How does a binder grip a surface that mixes acidic side chains, small hydrophobic patches and exposed backbone? Polar groups give up water when buried and need new partners, while nonpolar ones need a close fit. This site on a DUF3846 domain-containing protein from Bacillota poses both problems to a nanobody. All structures and outcomes here are computed predictions, and none comes from an assay.

The target sequence is: MKCLLIRPGQQPEEAVISDDLQSIQRFLGGPVEAIPFSLDWAAILSNANGPFHEEAEPNRVHKGEMIYGPFLVVGAARTRYKSLNAEQMERYKDMFRLDGDGE

The starting nanobody is: QVQLVESGGGLVQAGGSLRLSCGASGTTFKLVLMGWYRQASGKQRELVASIASSGGTKYADSVKGRFTISRDNAKNTVYLQMNSLKPEDTAVYYCKAYFLRRNTVYSYWGQGTQVTVSS

Predicted starting complex, target first:
């Protein structure tokens, strides 16, 4: 599935991963926490243990909540995750981009 | 530019104490976390202790009860009090600070300060 990968201190990066839970957990390095977007068929997937690991780094704030460690933005449907479409990909790249690039 | 300046490292006998300082300057962005990492020769850099802007702390298991992290919010300064030092604590100690700008966290490293604990 085509998704967005966001690492601490880095620009958003397009990635392709398998859509099964085991592959997502292996990629994130732990159990998966999902935070759905309110007005879109998409979700943030992060390491559920991220805030509690001594090496967890603060990454981005979303809706007033700190996300720790690397996370994915994926398309969401009823009971499964799917690829982002092209418009979603560009929108979430813009949402999570690092500042200071446009001088 | 953000600058982190570390001080307080040196040579000390086992069982001794040191106090490291790290001051952050060059930004008005919200400081969200400051911490100390260490890197022994030939090893990966590891978290030693961190303190959030809210006052919450984390410690590596190897330093719990011996090291205390604290901060002065007015000065954007973090301190690491290191007691009961062991030769295994020998490393370069790095300060790292995390600042929030809009919805993105930016991080910066200090230059490092050597701590050497002799037996």
């Amino acid at each position: 599935m085509k998704c967005l990968l966001i690492r601490p201190g880095q620009q958003p990066e397009e990635a392709v991963i398998s859509d099964d839970l085991q592959s997502i957990q292996r990629f994130l390095g732990g159990p998966v926490e999902a935070i759905p977007f309110s007005l879109d068929w998409a979700a943030i997937l992060s390491n559920a243990n991220g805030p509690f690991h001594e090496e967890a780094e603060p990454n981005r704030v979303h809706k007033g909540e700190m996300i720790y460690g690397p996370f994915l933005v994926v398309g969401a449907a009823r009971t499964r995750y799917k690829s982002l479409n092209a418009e979603q990909m560009e929108r979430y790249k813009d949402m999570f981009r690092l500042d200071g690039d446009g001088e | 530019q953000v600058q982190l300046v570390e001080s307080g490292g040196g040579l000390v006998q086992a069982g001794g104490s040191l106090r490291l300082s790290c001051g952050a300057s060059g930004t008005t962005f919200k400081l969200v976390l400051m911490g100390w990492y260490r890197q022994a020769s030939g090893k990966q850099r590891e978290l030693v202790a961190s303190i959030a802007s809210s006052g919450g702390t984390k410690y590596a298991d190897s330093v719990k009860g011996r090291f205390t992290i604290s901060r002065d919010n007015a000065k954007n300064t973090v301190y690491l009090q290191m007691n009961s030092l062991k030769p295994e604590d020998t490393a370069v100690y790095y300060c790292k600070a995390y600042f929030l700008r809009r919805n993105t966290v930016y991080s910066y490293w200090g230059q490092g300060t050597q701590v050497t604990v002799s037996s």

Numbering runs sequentially along each chain, not by an antibody scheme. Each round edits the best binder so far, called the incumbent.

Do arginine 102 to glycine and threonine 104 to proline make a better or a worse binder? A worse one, by prediction. In the binder's CDR3 loop, Arg102 forms a salt bridge with target Asp99, and Thr104 rests against target Arg60 and Leu98. The variant has no reliable pose, so lost charge and altered backbone flexibility are only possible causes.

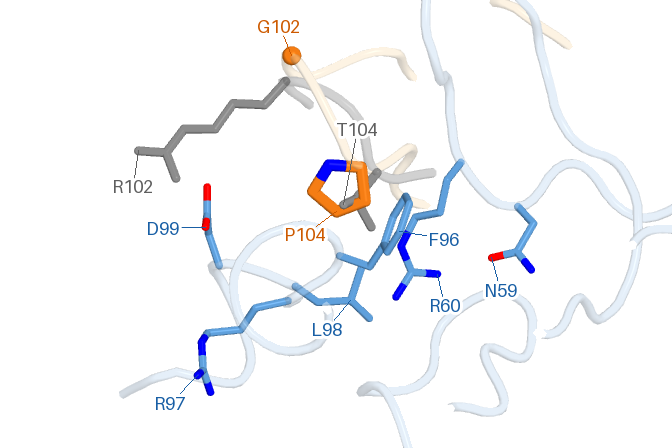
Arginine 102 to glycine and threonine 104 to proline near target Arg60, Leu98 and Asp99, with old side chains gray, new ones orange and target residues blue. Throughout, dashed lines are the polar contacts of just the one model drawn; only those that persist from model to model count as bonds in the text.

Do tyrosine 98 to phenylalanine and threonine 104 to proline affect binding? They seem to: predicted binding weakens. Tyr98, also in CDR3, hydrogen bonds to target Glu57 and lies against it and Pro58. Phenylalanine lacks the hydroxyl and proline restricts the backbone, but the variant cannot be placed confidently and neither edit can be singled out.

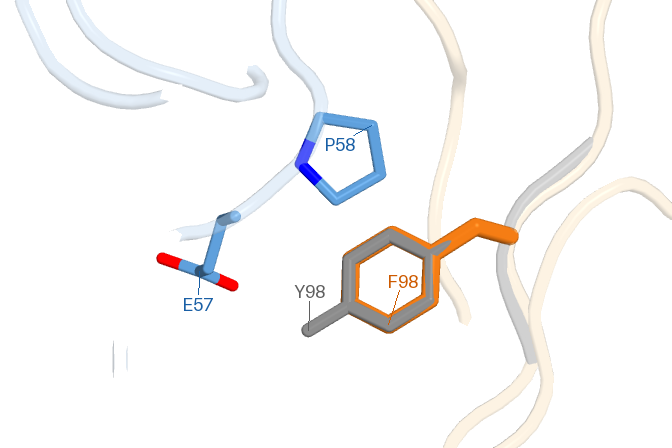
Tyrosine 98 to phenylalanine, overlaid on the incumbent's pose beside target Glu57 and Pro58.

Do leucine 100 to proline and arginine 101 to isoleucine improve binding? No, it is predicted to worsen. The original CDR3 residues supply a hydrophobic contact with target Val61 and another salt bridge to target Asp99. Both may be lost, though the new geometry is uncertain.

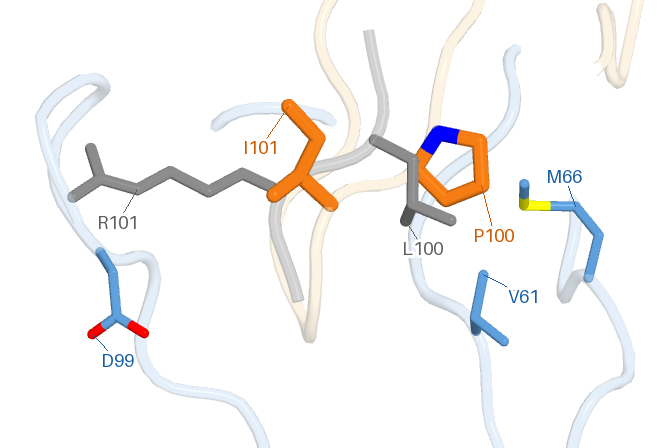
Leucine 100 to proline and arginine 101 to isoleucine, with target Val61, Met66 and Asp99.

Is the binder better or worse with arginine 102 to tyrosine and tyrosine 106 to phenylalanine? Worse, as modelled. Binder Tyr106 leans on target Leu98 and hydrogen bonds to the backbone of Asp99, the residue that binder Arg102 pairs with. No dependable pose emerges, but removing a charge and a hydroxyl plausibly leaves this polar spot short of partners.

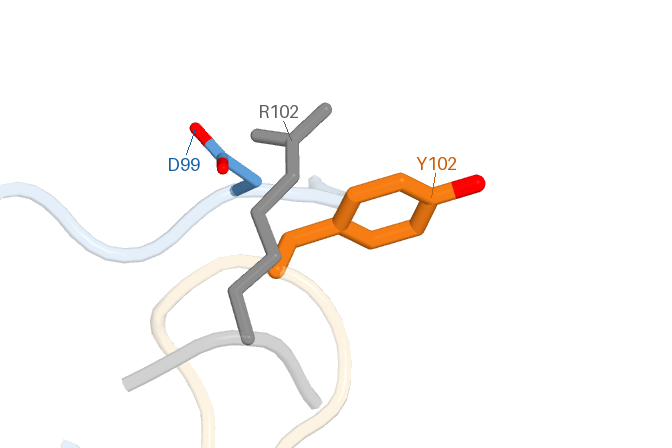
Arginine 102 to tyrosine, with target Asp99.

Does binding respond to asparagine 103 to threonine and threonine 104 to serine? It seems to: predicted binding improves, and both edits enter the incumbent. Binder residue 103 keeps its backbone-to-backbone hydrogen bond with target Val61. Ser104 only grazes target Asn59, Arg60, Arg97 and Leu98, where threonine packed against Arg60 and Leu98. These lighter contacts do not explain the gain.

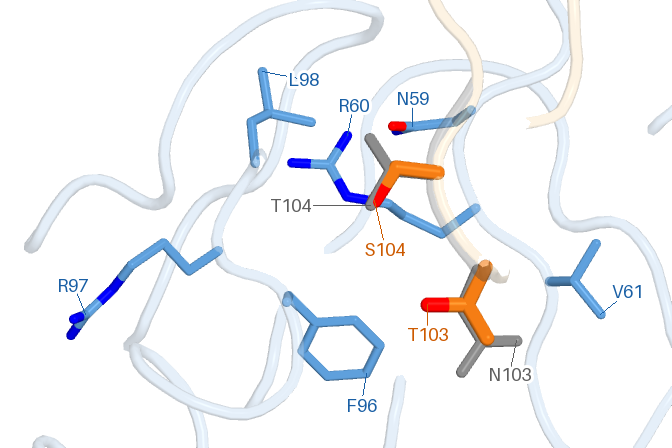
Asparagine 103 to threonine and threonine 104 to serine, with target Arg60, Val61 and Leu98.

Do leucine 33 to glutamine and threonine 103 to asparagine help? No, computed binding is far worse. Leu33 in the binder's CDR1 meets target Pro58, a natural nonpolar pairing. The variant makes that side chain polar and undoes one of the previous edits, but offers no trustworthy pose to show which matters.

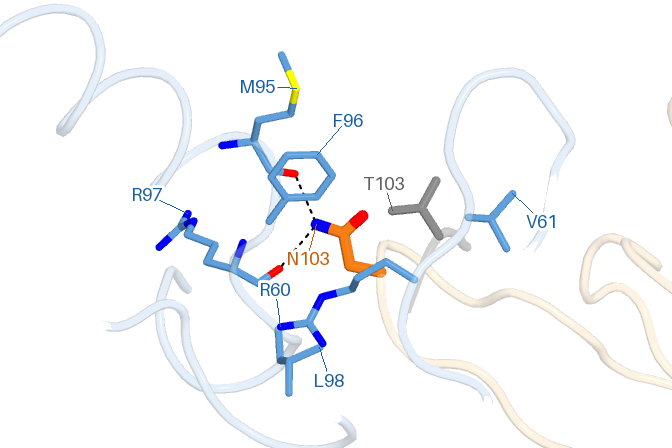
Threonine 103 to asparagine, with target Val61, Met95 and Phe96.

Do tyrosine 98 to phenylalanine and threonine 103 to asparagine give a better or a worse binder? Neither; the prediction stays comparable, and the incumbent remains. Binder Phe98 loses the hydrogen bond to target Glu57 but still covers Glu57 and Pro58. Binder Asn103 keeps the backbone bond to target Val61 and adds packing there. The ring may matter more than its hydroxyl, unless the edits offset each other.

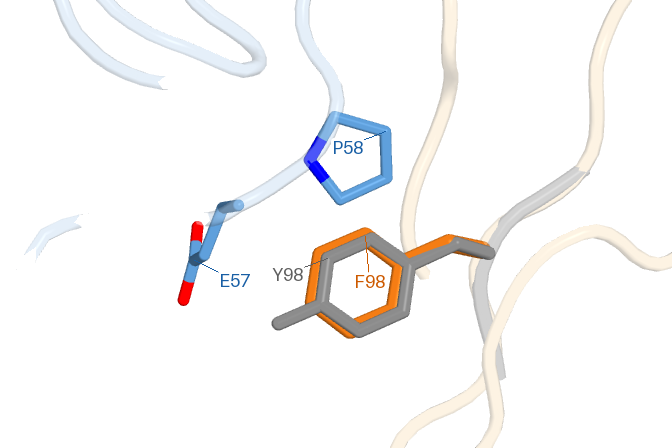
Tyrosine 98 to phenylalanine, with target Glu57 and Pro58.

Do lysine 58 to arginine and valine 105 to proline change binding? Apparently so: predicted binding weakens greatly, with no convincing pose. Lys58 in CDR2 hydrogen bonds to the backbone of target Pro51 and His53. Binder Val105 nestles against target Pro58, Asn59 and Met66 and pairs with the Asn59 backbone. Proline has no amide hydrogen and could disrupt that pairing, though arginine may also contribute.

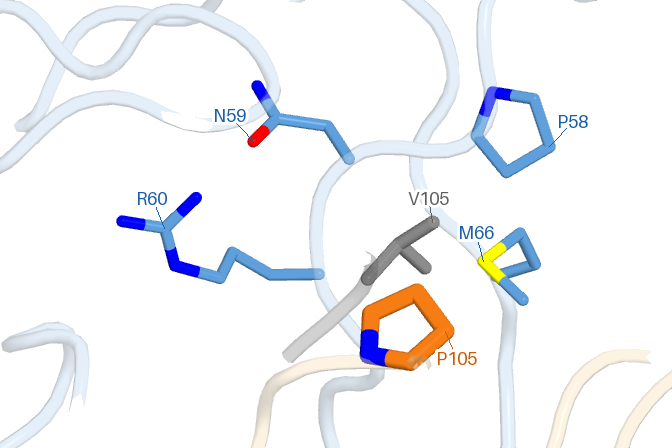
Valine 105 to proline, with target Pro58, Asn59 and Met66.

Do leucine 33 to glutamine and serine 104 to alanine strengthen binding? Yes, predicted binding goes up, and both edits are carried forward. Binder Gln33 still contacts target Pro58, although binder Val32 stops doing so. Ala104 settles against target Arg60, which serine only brushed, perhaps because a methyl suits arginine's nonpolar stem. Gln33 also appears in an earlier, much poorer variant, so its companions evidently matter.

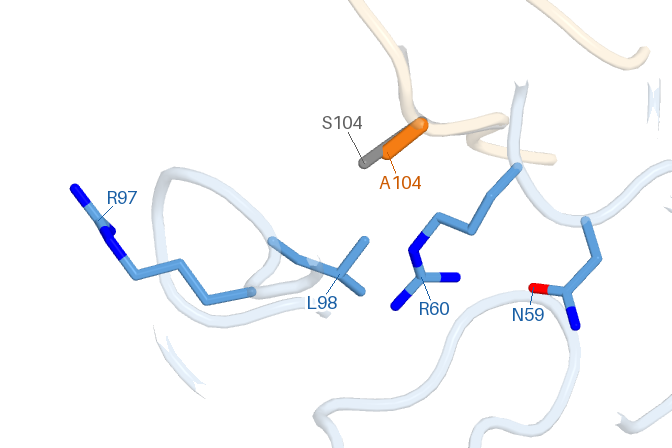
Serine 104 to alanine, with target Asn59, Arg60, Arg97 and Leu98.

Is the binder better or worse after threonine 103 to asparagine and tyrosine 108 to arginine? Better, by prediction, and it becomes the incumbent. Binder Asn103 retains the backbone bond to target Val61 and adds a hydrogen bond to the target's Met95 backbone. Arg108 just reaches target Glu103, whereas tyrosine had no steady contact, and binder Tyr106 gains contact with target Gly102. Either the new bond or extra positive charge near an acidic stretch could help.

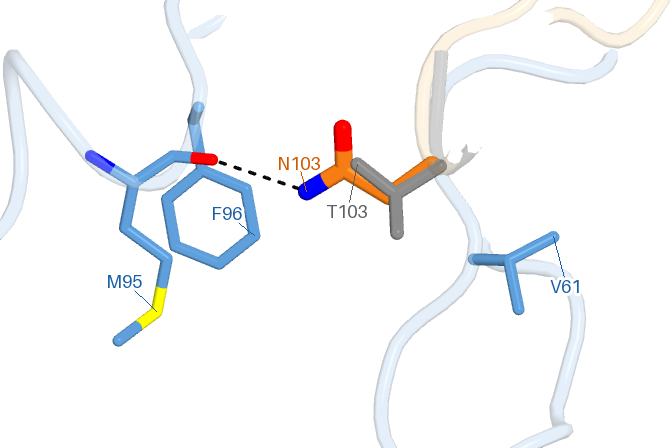
Threonine 103 to asparagine, with target Val61, Met95 and Phe96.

Do tyrosine 98 to tryptophan and tyrosine 106 to arginine affect binding? They seem to: modelled binding weakens. Binder Trp98 preserves the hydrogen bond to target Glu57 and the packing against Glu57 and Pro58. Binder Arg106 likewise keeps tyrosine's contacts with target Leu98, Asp99 and Gly102. The contacts leave this decline unexplained.

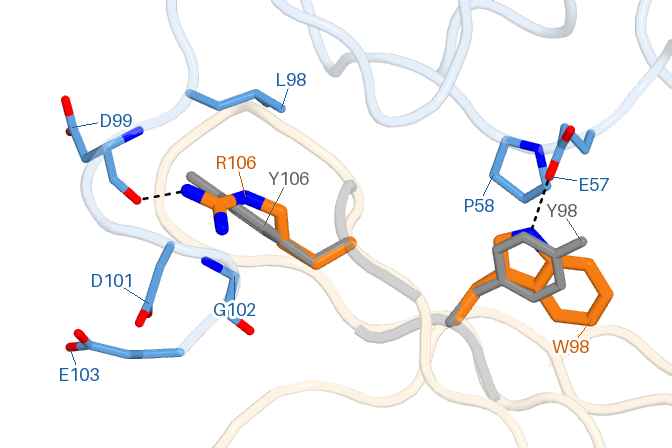
Tyrosine 98 to tryptophan and tyrosine 106 to arginine, with target Glu57, Pro58, Leu98 and Asp99.

Does binding improve with tyrosine 98 to glutamate and tyrosine 106 to threonine? No, it is predicted to be far worse. Glutamate would put a negative charge beside target Glu57, and threonine may be too short to reach target Leu98 and Asp99 as tyrosine does. Both are inferences, since the variant's placement is unresolved.

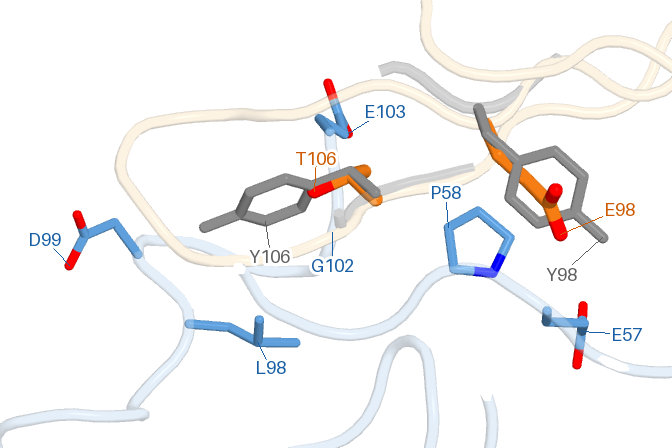
Tyrosine 98 to glutamate and tyrosine 106 to threonine, overlaid on the incumbent's pose near target Glu57, Pro58, Leu98 and Asp99.

Do tyrosine 59 to lysine and serine 107 to leucine leave a better or a worse binder? A worse one, as computed. Binder position 59, in CDR2, has no lasting target contact either way, and Leu107 loses serine's faint touch on target Gly102. Elsewhere, binder Gln33 parts from target Pro58 and binder Lys58 loses its bond to target Pro51, suggesting an indirect effect.

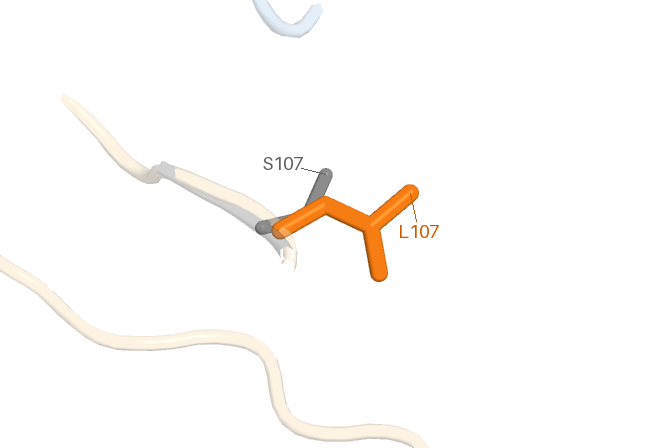
Serine 107 to leucine, with no target residue close enough to draw.

Do asparagine 103 to histidine and serine 107 to glutamine alter binding? It appears so: predicted binding falls. Binder His103 holds the backbone bond to target Val61 but loses the bond to Met95. Binder Gln107 gains a hydrogen bond to target Glu57, and binder Gln1 now touches target Glu103. These additions apparently do not make up for what is lost.

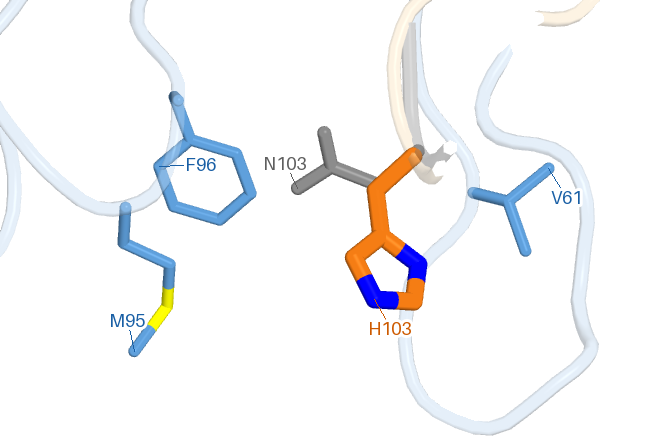
Asparagine 103 to histidine, with target Val61, Met95 and Phe96.

Do lysine 58 to isoleucine and asparagine 103 to tryptophan tighten binding? No, it is expected to weaken. Isoleucine's side chain cannot donate lysine's hydrogen bonds to the target backbone, and it merely skims target Pro51. Binder Trp103 keeps the bond to target Val61 but not to Met95, and binder Ala104 loses contact with target Arg60. Either edit could be responsible.

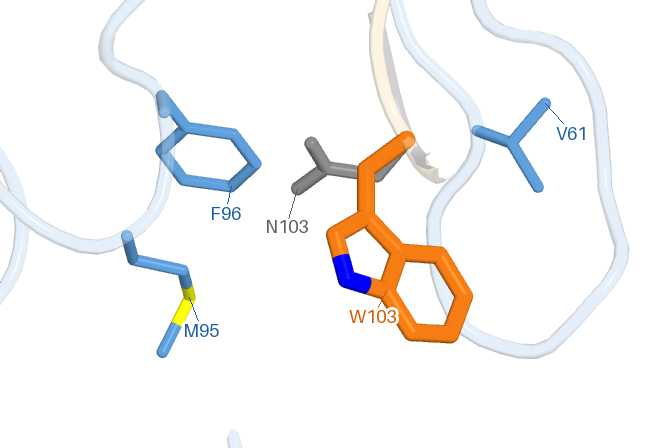
Asparagine 103 to tryptophan, with target Val61, Met95 and Phe96.

Is the binder better or worse with arginine 102 to glycine and alanine 104 to proline? Far worse, by prediction. Binder Gly102 gives up the salt bridge to target Asp99, and binder Asn103 loses its bond to target Met95. Pro104 touches target Leu98 as well as Arg60, but that packing seems a poor exchange for the polar contacts.

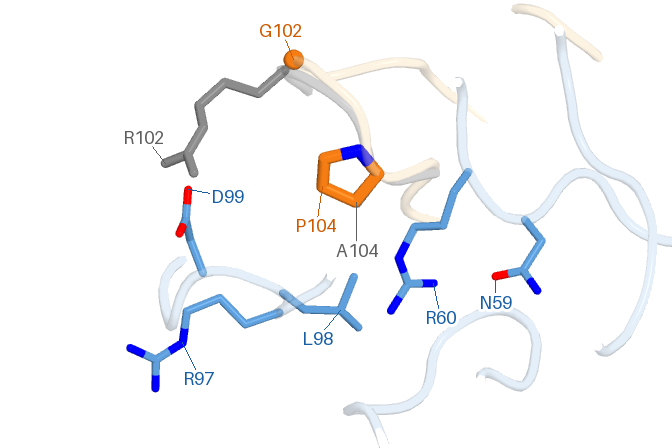
Arginine 102 to glycine and alanine 104 to proline, with target Arg60, Leu98 and Asp99.

Do tyrosine 59 to leucine and asparagine 103 to arginine influence binding? They seem to: computed binding weakens. Binder position 59 again makes no steady contact. Binder Arg103 keeps its backbone pairing and lies along target Val61, Met95 and Phe96, but lacks asparagine's bond to Met95. A charged group may also sit poorly on this hydrophobic patch.

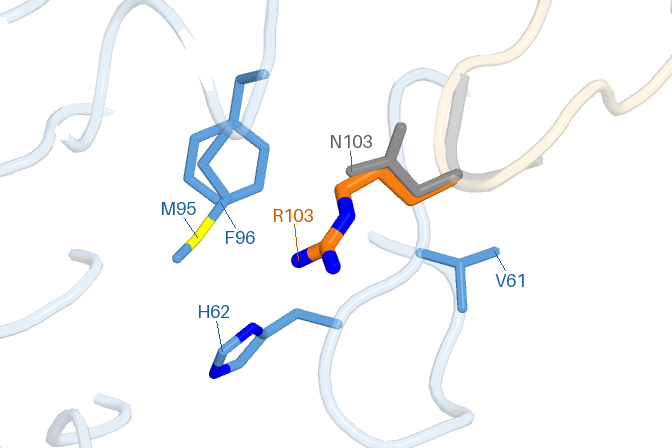
Asparagine 103 to arginine, with target Val61, His62, Met95 and Phe96.

Do tyrosine 98 to leucine and asparagine 103 to methionine improve binding? No, predicted binding is far worse. Leucine removes the ring and hydroxyl that face target Glu57 and Pro58, and methionine has no side-chain donor for the target's Met95 backbone. Without a credible pose, these remain possible explanations.

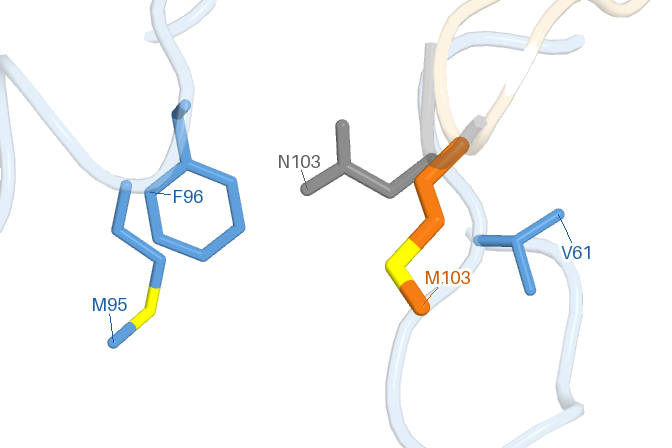
Asparagine 103 to methionine, with target Val61, Met95 and Phe96.

The best design overall is the incumbent from the tenth round, predicted to bind far better than the start, with moderate confidence in its interface. It carries leucine 33 to glutamine, threonine 104 to alanine and tyrosine 108 to arginine, while position 103 is back to asparagine.

Its sequence is: QVQLVESGGGLVQAGGSLRLSCGASGTTFKLVQMGWYRQASGKQRELVASIASSGGTKYADSVKGRFTISRDNAKNTVYLQMNSLKPEDTAVYYCKAYFLRRNAVYSRWGQGTQVTVSS

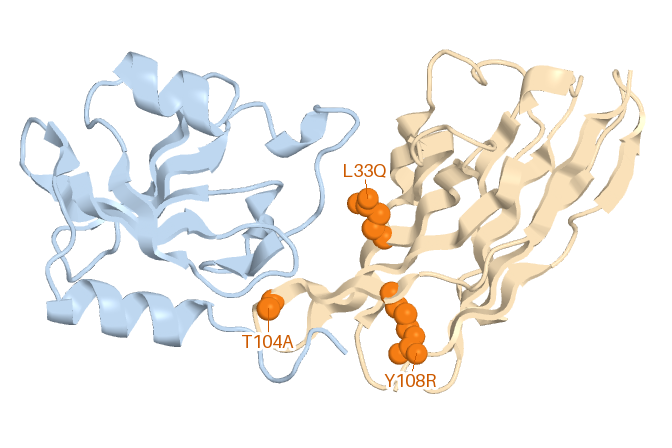
The final complex, with the target pale blue, the binder pale orange and side chains that differ from the start as orange spheres.

The predictions favor a binder whose CDR3 pairs backbone to backbone with a target strand, through position 103 to target Val61 and Val105 to target Asn59. In the final setting they favor asparagine at 103, which also reaches the target's Met95 backbone, although threonine serves in earlier incumbents. Beside it, a small alanine at 104 fits against target Arg60.

Around this core, they favor positive binder side chains facing target acids, with Lys96 at Glu57 and Arg102 at Asp99, and a donor such as binder Lys58 for the target backbone at Pro51 and His53. Binder position 98 suits tyrosine or perhaps phenylalanine, and 106 suits tyrosine, while binder Gln33 and Leu100 cover target Pro58 and Val61. They disfavor variants with proline at binder positions 100, 104 or 105, bulky residues at 103, no ring at 98 or no positive charge at 102. Because the edits come in pairs, each of these single-position preferences remains an inference.